The target was a HEPN domain-containing protein from Pseudomonas.

Target sequence: MLLRTRSAIDECELHLNDSGAWNTEVESYLTQYILVILCADVQQTVYKLLDARISDSKSKDLGLKSFAYSMGVRCLRSFVKSELSKFLALFGDDVRESFNARLDDRVVTTYNNAVSKRHDVAHNSGVTTTFRELSDIYLSAVTILQAMDASLNRVGAGE

Starting minibinder sequence: MSKEQKKKLKKILKAAIDDLEMEDEDLENQDIDDEEMKKLSEDDRKIIQEIIDGFERLVKKLS

The predicted pose of the binder on its target:
Amino acid sequence: MLLRTRSAIDECELHLNDSGAWNTEVESYLTQYILVILCADVQQTVYKLLDARISDSKSKDLGLKSFAYSMGVRCLRSFVKSELSKFLALFGDDVRESFNARLDDRVVTTYNNAVSKRHDVAHNSGVTTTFRELSDIYLSAVTILQAMDASLNRVGAGE
Amino acid sequence: MSKEQKKKLKKILKAAIDDLEMEDEDLENQDIDDEEMKKLSEDDRKIIQEIIDGFERLVKKLS
């Protein structure tokens, strides 16, 4: 999950080490680049989870499935944890509760800071995320998406 | 920084520019009719362009 982001982190880290560009504007721009890639990779992963959940429906009505996907995509804007939780409630309160129960406050805070900073940069403040924080941010995002996947699948599984 | 290190760094910066240009193209091609979503998309494109501009300046310095 998020393999494009993992690969970008690893490749950029190797180049920072090799070039000695730690603590320079190179590190800062590479960090911002990876945050952009991460947010795009998260968005595409959420869309894939939605598509998979709709495809699991026994319905043969492709038009209805296409409509459900389109409406689901329109519900998601910033991808902060609270938005994902509210979106999952559309599948049932038990799905949202399962999602929330799988996450701790540290993971949610780390994830939200990364996603929110992307949306806030154009307005005001410099973002102070460091390259060395990106692995923890990556793992927190994977945890969010794994919790989402597990919560969407638990209802129909051979429980 | 050695000549070889500069060459490797320029390669990764140019690859990152290509990735960012693809993301910018994806944002441009989105069919958005919601004003809040349009503003978020515009903000993202500004951030991407700032990063591209920074990378291009760095590539020039390494030349």
């Amino acid at each position: 999950m998020l393999l494009r982001t993992r690969s970008a982190i690893d490749e950029c880290e190797l180049h920072l080490n090799d070039s000695g560009a730690w603590n320079t504007e190179v590190e800062s721009y590479l960090t911002q680049y990876i945050l952009v890639i991460l947010c795009a990779d998260v968005q595409q992963t959420v869309y894939k989870l939605l598509d998979a959940r709709i495809s699991d429906s026994k319905s043969k009505d492709l038009g209805l499935k296409s409509f459900a996907y389109s409406m689901g995509v329109r519900c998601l804007r910033s991808f902060v944890k609270s938005e994902l939780s509210k979106f999952l409630a559309l599948f049932g309160d038990d799905v949202r509760e399962s999602f929330n129960a799988r996450l701790d406050d540290r993971v949610v805070t780390t994830y939200n800071n990364a996603v929110s900073k992307r949306h806030d940069v154009a307005h005001n403040s410099g973002v102070t995320t460091t390259f060395r924080e990106l692995s923890d941010i990556y793992l927190s995002a994977v945890t969010i998406l794994q919790a989402m996947d597990a919560s969407l699948n638990r209802v129909g599984a051979g429980e | 920084m050695s000549k070889e290190q500069k060459k490797k760094l320029k390669k990764i910066l140019k690859a990152a520019i290509d990735d960012l240009e693809m993301e910018d193209e994806d944002l441009e091609n989105q069919d958005i009719d919601d004003e809040e979503m349009k503003k978020l998309s515009e903000d993202d494109r500004k951030i991407i362009q700032e990063i591209i501009d920074g990378f291009e300046r760095l590539v020039k310095k390494l030349s």

All structures and binding effects described here were computed, and none was measured.

Round 1 tested I12->N in the binder's first helix, where the isoleucine had packed against target E11 and H15. The variant was predicted to bind more weakly than the starting design, which remained the baseline. No reliable bound structure was obtained. Asparagine is small and polar, and it may have offered too little surface to cover this patch of the target.

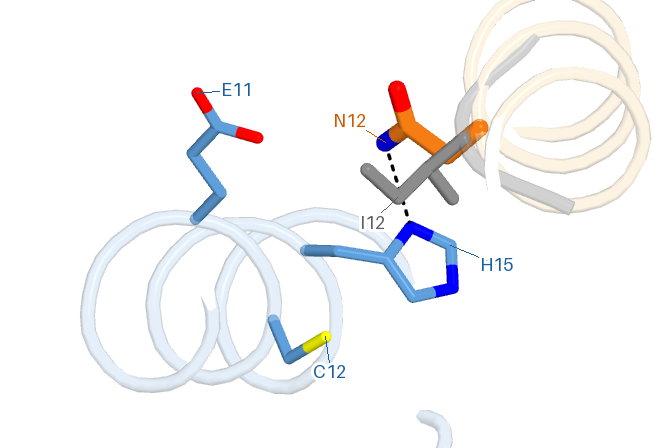
I12->N beside target E11, C12 and H15, with the old side chain in gray, the new one in orange and target residues in blue. Throughout, dashed lines are the polar contacts of just the one model drawn; some don't hold up in repeat predictions, and the text doesn't count them.

Round 2 combined D33->V/F55->W/R57->L. In the binder's loop, D33 had formed a salt bridge with target R74. In its second helix, F55 had rested against target Y29, L30 and Y33, and R57 had hydrogen-bonded to target Y29. Computed binding went down sharply, and the baseline was kept. The model could not place the variant with confidence. Valine and leucine cannot make the polar bonds of the residues they replaced, and tryptophan needs more room than phenylalanine, but this round could not separate those effects.

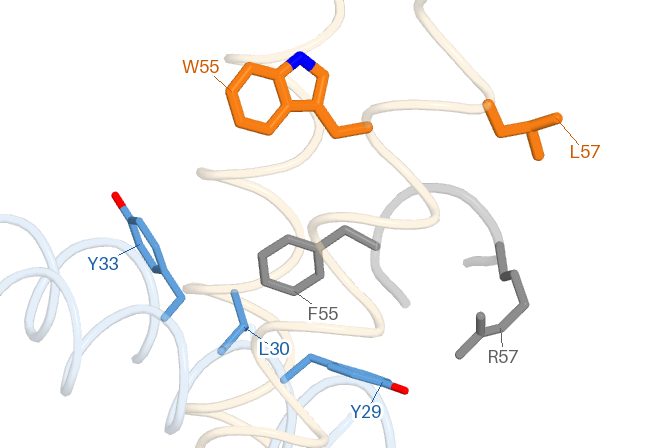
F55->W and R57->L near target Y29, L30 and Y33, with the variant laid onto the earlier design's pose.

Round 3 took F55->W alone, replacing the ring that lay against target Y29, L30 and Y33. This variant also came out far behind in the prediction, again without a dependable binding position. The larger indole ring probably did not fit among these target side chains. This mutation was enough to account for the loss in round 2, so the effects of the other two remained unknown.

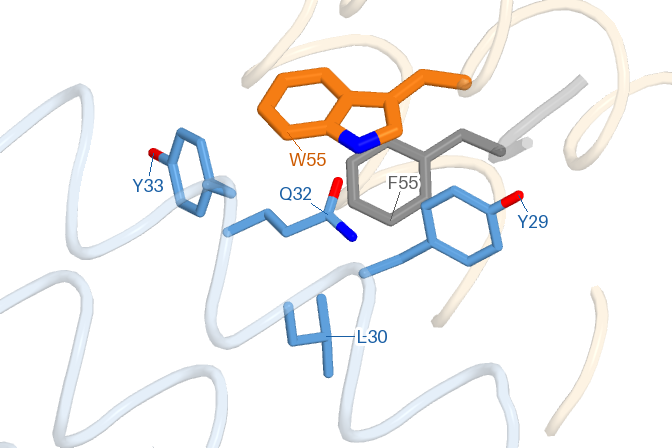
F55->W with target Y29, L30, Q32 and Y33.

In round 4, I47->F changed a residue of the binder's second helix that had contacted target V121 and A122. The variant was a better predicted binder and became the baseline. The phenylalanine kept those contacts and also reached target Q32, V36 and R118. Its ring apparently spanned a space between target helices that isoleucine had only partly filled, covering both valines and perhaps the nonpolar stretches of the glutamine and arginine side chains.

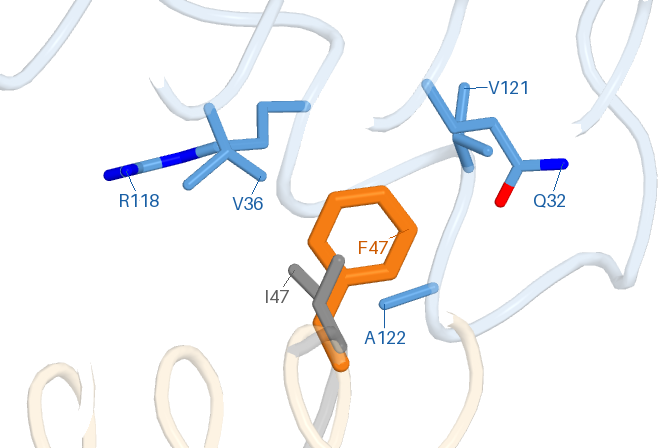
I47->F among target Q32, V36, R118, V121 and A122.

Round 5 introduced L58->D toward the end of the binder's second helix, where the leucine had lain against target E25, V26 and Y29. The result was expected to be a much weaker binder and was dropped. Its placement on the target was uncertain. Aspartate would remove nonpolar cover from the valine and tyrosine while bringing a negative charge close to the glutamate, and either effect could have contributed.

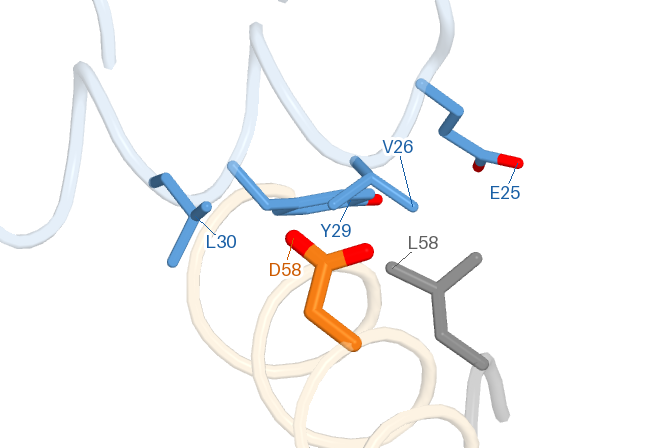
L58->D near target E25, V26, Y29 and L30, with the variant laid onto the earlier design's pose.

Round 6 tested I12->H, at the first-helix position that touched target E11 and H15. Computed binding went up substantially, and the mutation joined F47 in the baseline. The histidine kept the old contacts and added target C12. Elsewhere, binder D44 packed against target R118 and binder I51 against target Y33, while binder D34 lost its salt bridge to target R77 and binder F47 lost touch with target A122. Since asparagine had fared poorly here, polarity alone was an unlikely explanation. The broader, flat imidazole ring probably fitted this partly polar patch better than either earlier side chain.

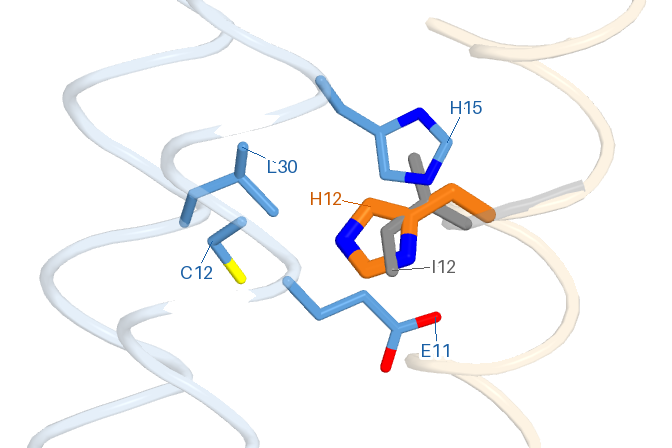
I12->H with target E11, C12, H15 and L30.

Round 7 made the mutations D19->Y/E36->Q/L40->I. Binder D19, in the first helix, had packed against target Y33 and hydrogen-bonded to it. In the second helix, E36 had paired with target R77, and L40 had touched target H119. Predicted binding was essentially unchanged, so the baseline stood. The new tyrosine contacted target Y33 and I37 without the hydrogen bond, and neither the glutamine nor the isoleucine held a lasting contact. Binder H12 also lost target C12, binder E23 its salt bridge to target R4, and binder L58 target Y29. The tyrosine's packing may have offset these losses, or the lost contacts may have contributed little.

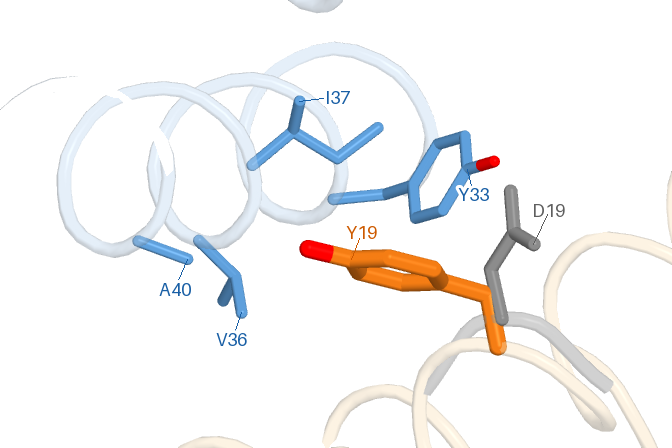
D19->Y with target Y33, V36, I37 and A40.

In round 8, K8->Q replaced a lysine in the binder's first helix that only grazed target H15. The variant came out level with the baseline in the prediction and was not adopted. The glutamine made similarly slight contact, and the salt bridge from binder D34 to target R77 reappeared. The positive charge seemed to matter little at this edge of the interface.

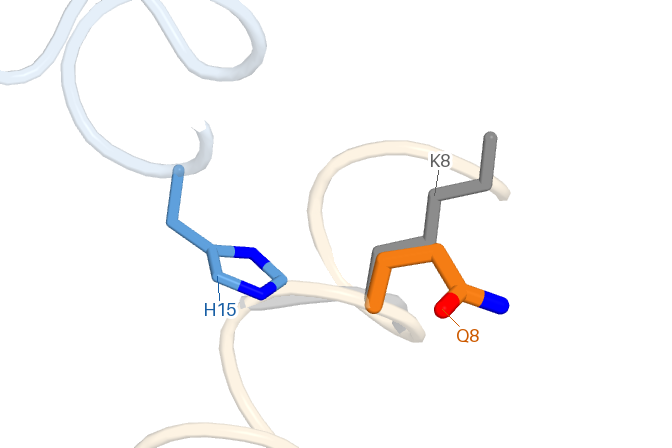
K8->Q beside target H15.

Round 9 examined E50->Y in the binder's second helix, where the glutamate had brushed target Y29 and V121. Computed binding hardly moved, and the baseline was retained. The tyrosine packed against both residues, and binder D34 again paired with target R77. The added contacts brought no predicted gain, possibly because the ring lay at the rim of the interface and stayed partly exposed to water.

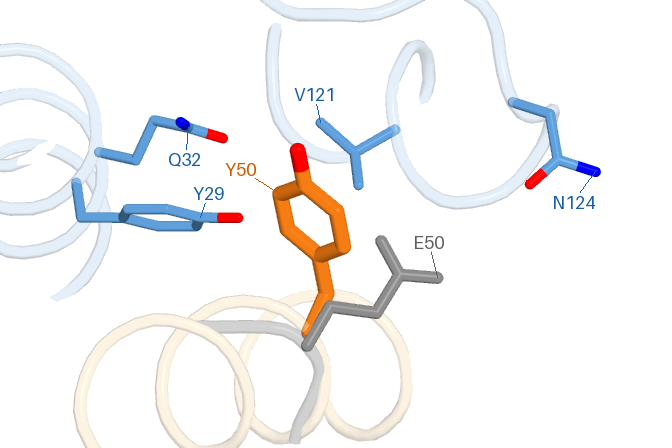
E50->Y with target Y29, Q32, V121 and N124.

Round 10 tested M37->Y near the start of the binder's second helix, where the methionine had leaned on target R77. The variant was predicted to bind about as tightly as the baseline and was set aside. The tyrosine also packed against the arginine, while binder E23 gained contact with target V36 and binder L58 lost target Y29. An aromatic ring and a flexible nonpolar chain appeared to serve about equally well beside this target loop.

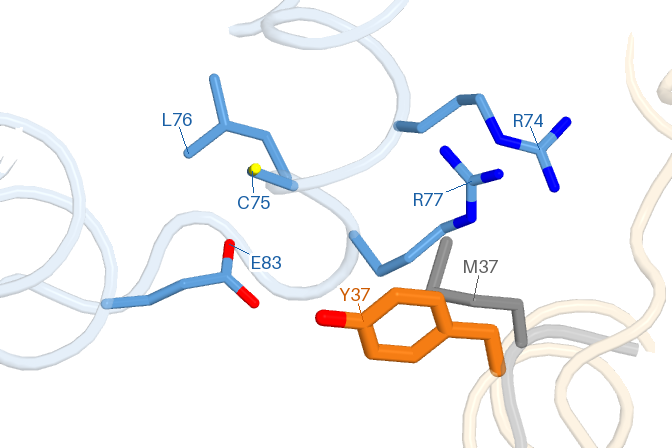
M37->Y with target R74, C75, L76, R77 and E83.

In round 11, M1->N altered the binder's first residue, which had rested on target S19. This gave a poorer predicted binder, and methionine was kept. The asparagine made no persistent contact with the target, and binder H12 lost target C12. The long methionine side chain may have helped to hold this end of the first helix in place.

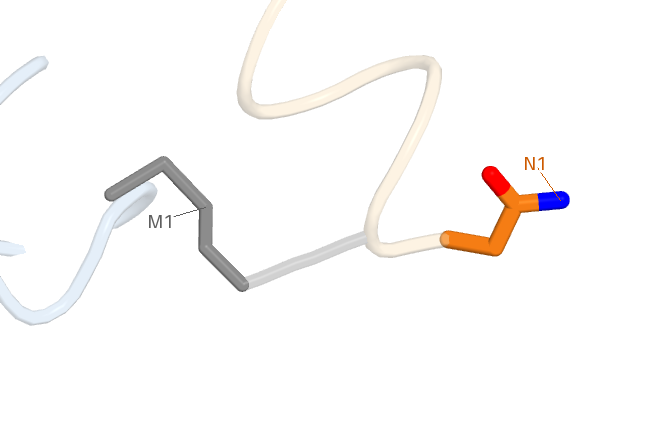
M1->N, with the old binder laid onto the new pose and no target residue close enough to be drawn.

Round 12 introduced F55->I at the binder position facing target Y29, L30 and Y33. The prediction showed no clear difference, and the baseline did not change. The isoleucine touched only target Y29, but binder H12 now reached target L30, perhaps making up for part of the loss. Together with the tryptophan result, this suggested that the site accepted a smaller nonpolar side chain much more readily than a larger one.

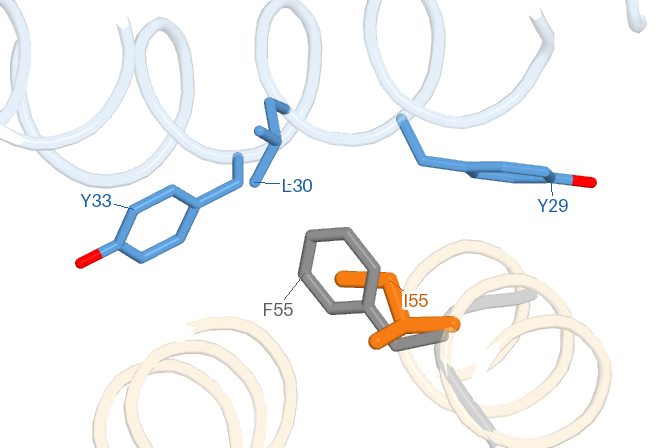
F55->I with target Y29, L30 and Y33.

Round 13 used E50->D to shorten the binder glutamate that lightly touched target Y29 and V121. Computed binding stayed about the same, and the mutation was not carried forward. The aspartate merely skimmed target Y29. Binder E23 gained target V36 and binder D34 paired with target R77, while binder D33 lost its salt bridge to target R74 and binder L58 lost target Y29. With both a large ring and a short acid tolerated, position 50 appeared to contribute little.

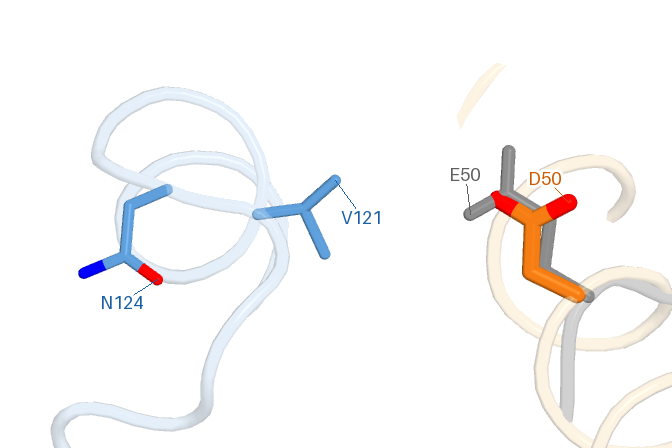
E50->D with target V121 and N124.

Round 14 combined Q30->M/D34->Q/L40->I. The binder loop residues Q30 and D34 had made only glancing contact with target Q43 and R77, respectively, and binder L40 had packed against target H119. The variant was predicted to bind far more weakly and was discarded. The binder shifted on the target: the methionine packed against target A122 and formed a backbone-to-backbone hydrogen bond with it, the glutamine had no stable partner, and the isoleucine moved to target V26. Binder F47 lost target R118 and V121. The new contacts apparently did not compensate for the original arrangement. L40->I had been tolerated in round 7, which cast some suspicion on the loop mutations, but neither was tested alone.

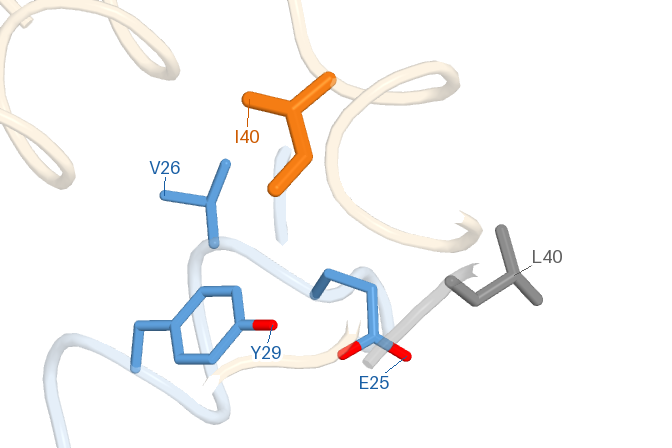
L40->I with target E25, V26 and Y29, with the old binder laid onto the new pose.

Round 15 tested L13->M in the binder's first helix, where the leucine made marginal contact with target L30. Computed binding went down steeply, leaving the baseline in place, and no trustworthy complex emerged. The slight original contact did not explain so large a loss. The branched leucine may have supported the packing of the binder's own helices.

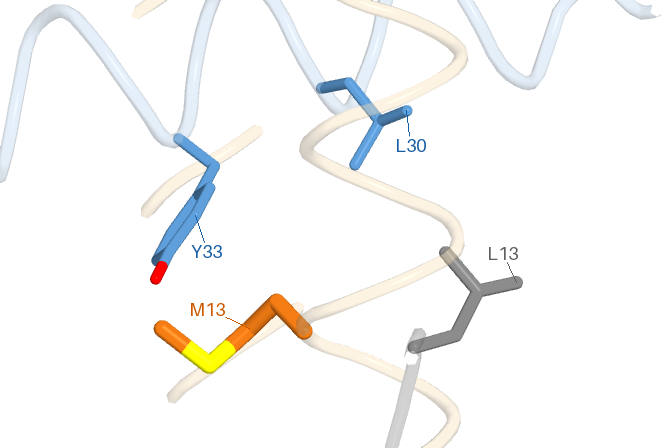
L13->M near target L30 and Y33, with the variant laid onto the earlier design's pose.

Round 16 applied M37->S/I51->T/F55->L along the binder's second helix. The methionine had packed against target R77, the isoleucine against target Q32 and Y33, and the phenylalanine against target Y29, L30 and Y33. The variant came out ahead in the prediction and became the baseline. The serine hydrogen-bonded to target R77, the threonine kept its predecessor's packing and added a hydrogen bond to target Q32, and the leucine touched target Y29. Binder H12 also gained target L30, binder E23 gained target V36, and binder D34 paired with target R77. Small hydroxyl side chains plausibly suited the arginine and glutamine opposite them, although no single mutation could be credited.

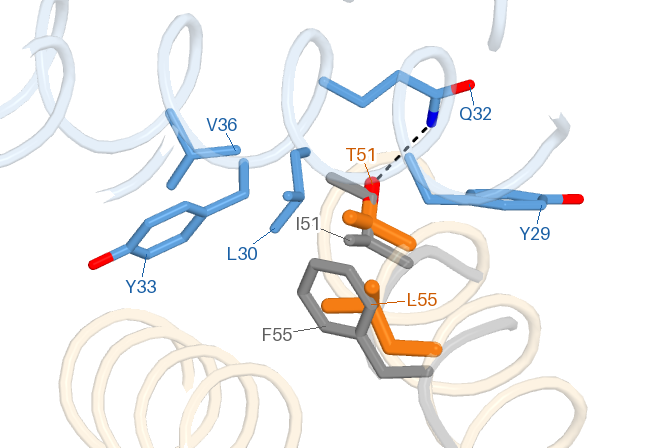
I51->T and F55->L with target Y29, L30, Q32, Y33 and V36.

The round 16 design was the best overall, carrying I12->H/M37->S/I47->F/I51->T/F55->L. Its interface was modelled with confidence, and it was expected to be a much stronger binder than the starting design.

Final sequence: MSKEQKKKLKKHLKAAIDDLEMEDEDLENQDIDDEESKKLSEDDRKFIQETIDGLERLVKKLS

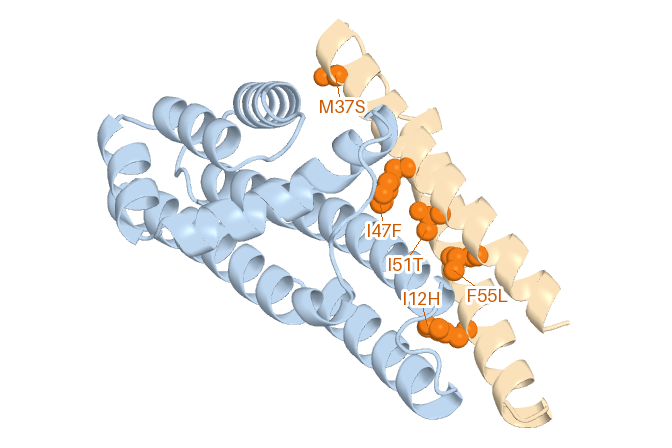
The final complex, with the target in pale blue, the binder in pale orange and side chains that differ from the start as orange spheres.

Overall, the predictions favored two binder helices covering the target surface from V26 to V36, with well-fitted rings on either side. The clearest preferences were for histidine at binder position 12, against target E11, C12, H15 and L30, and phenylalanine at 47, between target Q32 and V36 and target R118 and V121. They also favored keeping leucine at 13 and 58 and methionine at 1, with a nonpolar residue no larger than phenylalanine at 55. Serine at 37 and threonine at 51, hydrogen-bonding to target R77 and Q32, were favored as a set with leucine at 55. Acidic binder residues faced target R4, R74, R77 and R118, though several of these salt bridges came and went with little change in computed binding. Binder positions 8 and 50 tolerated the replacements tried. The predictions argued against tryptophan at 55, aspartate at 58, methionine at 13, asparagine at 1 or 12, and the combined mutations at 30, 34 and 40.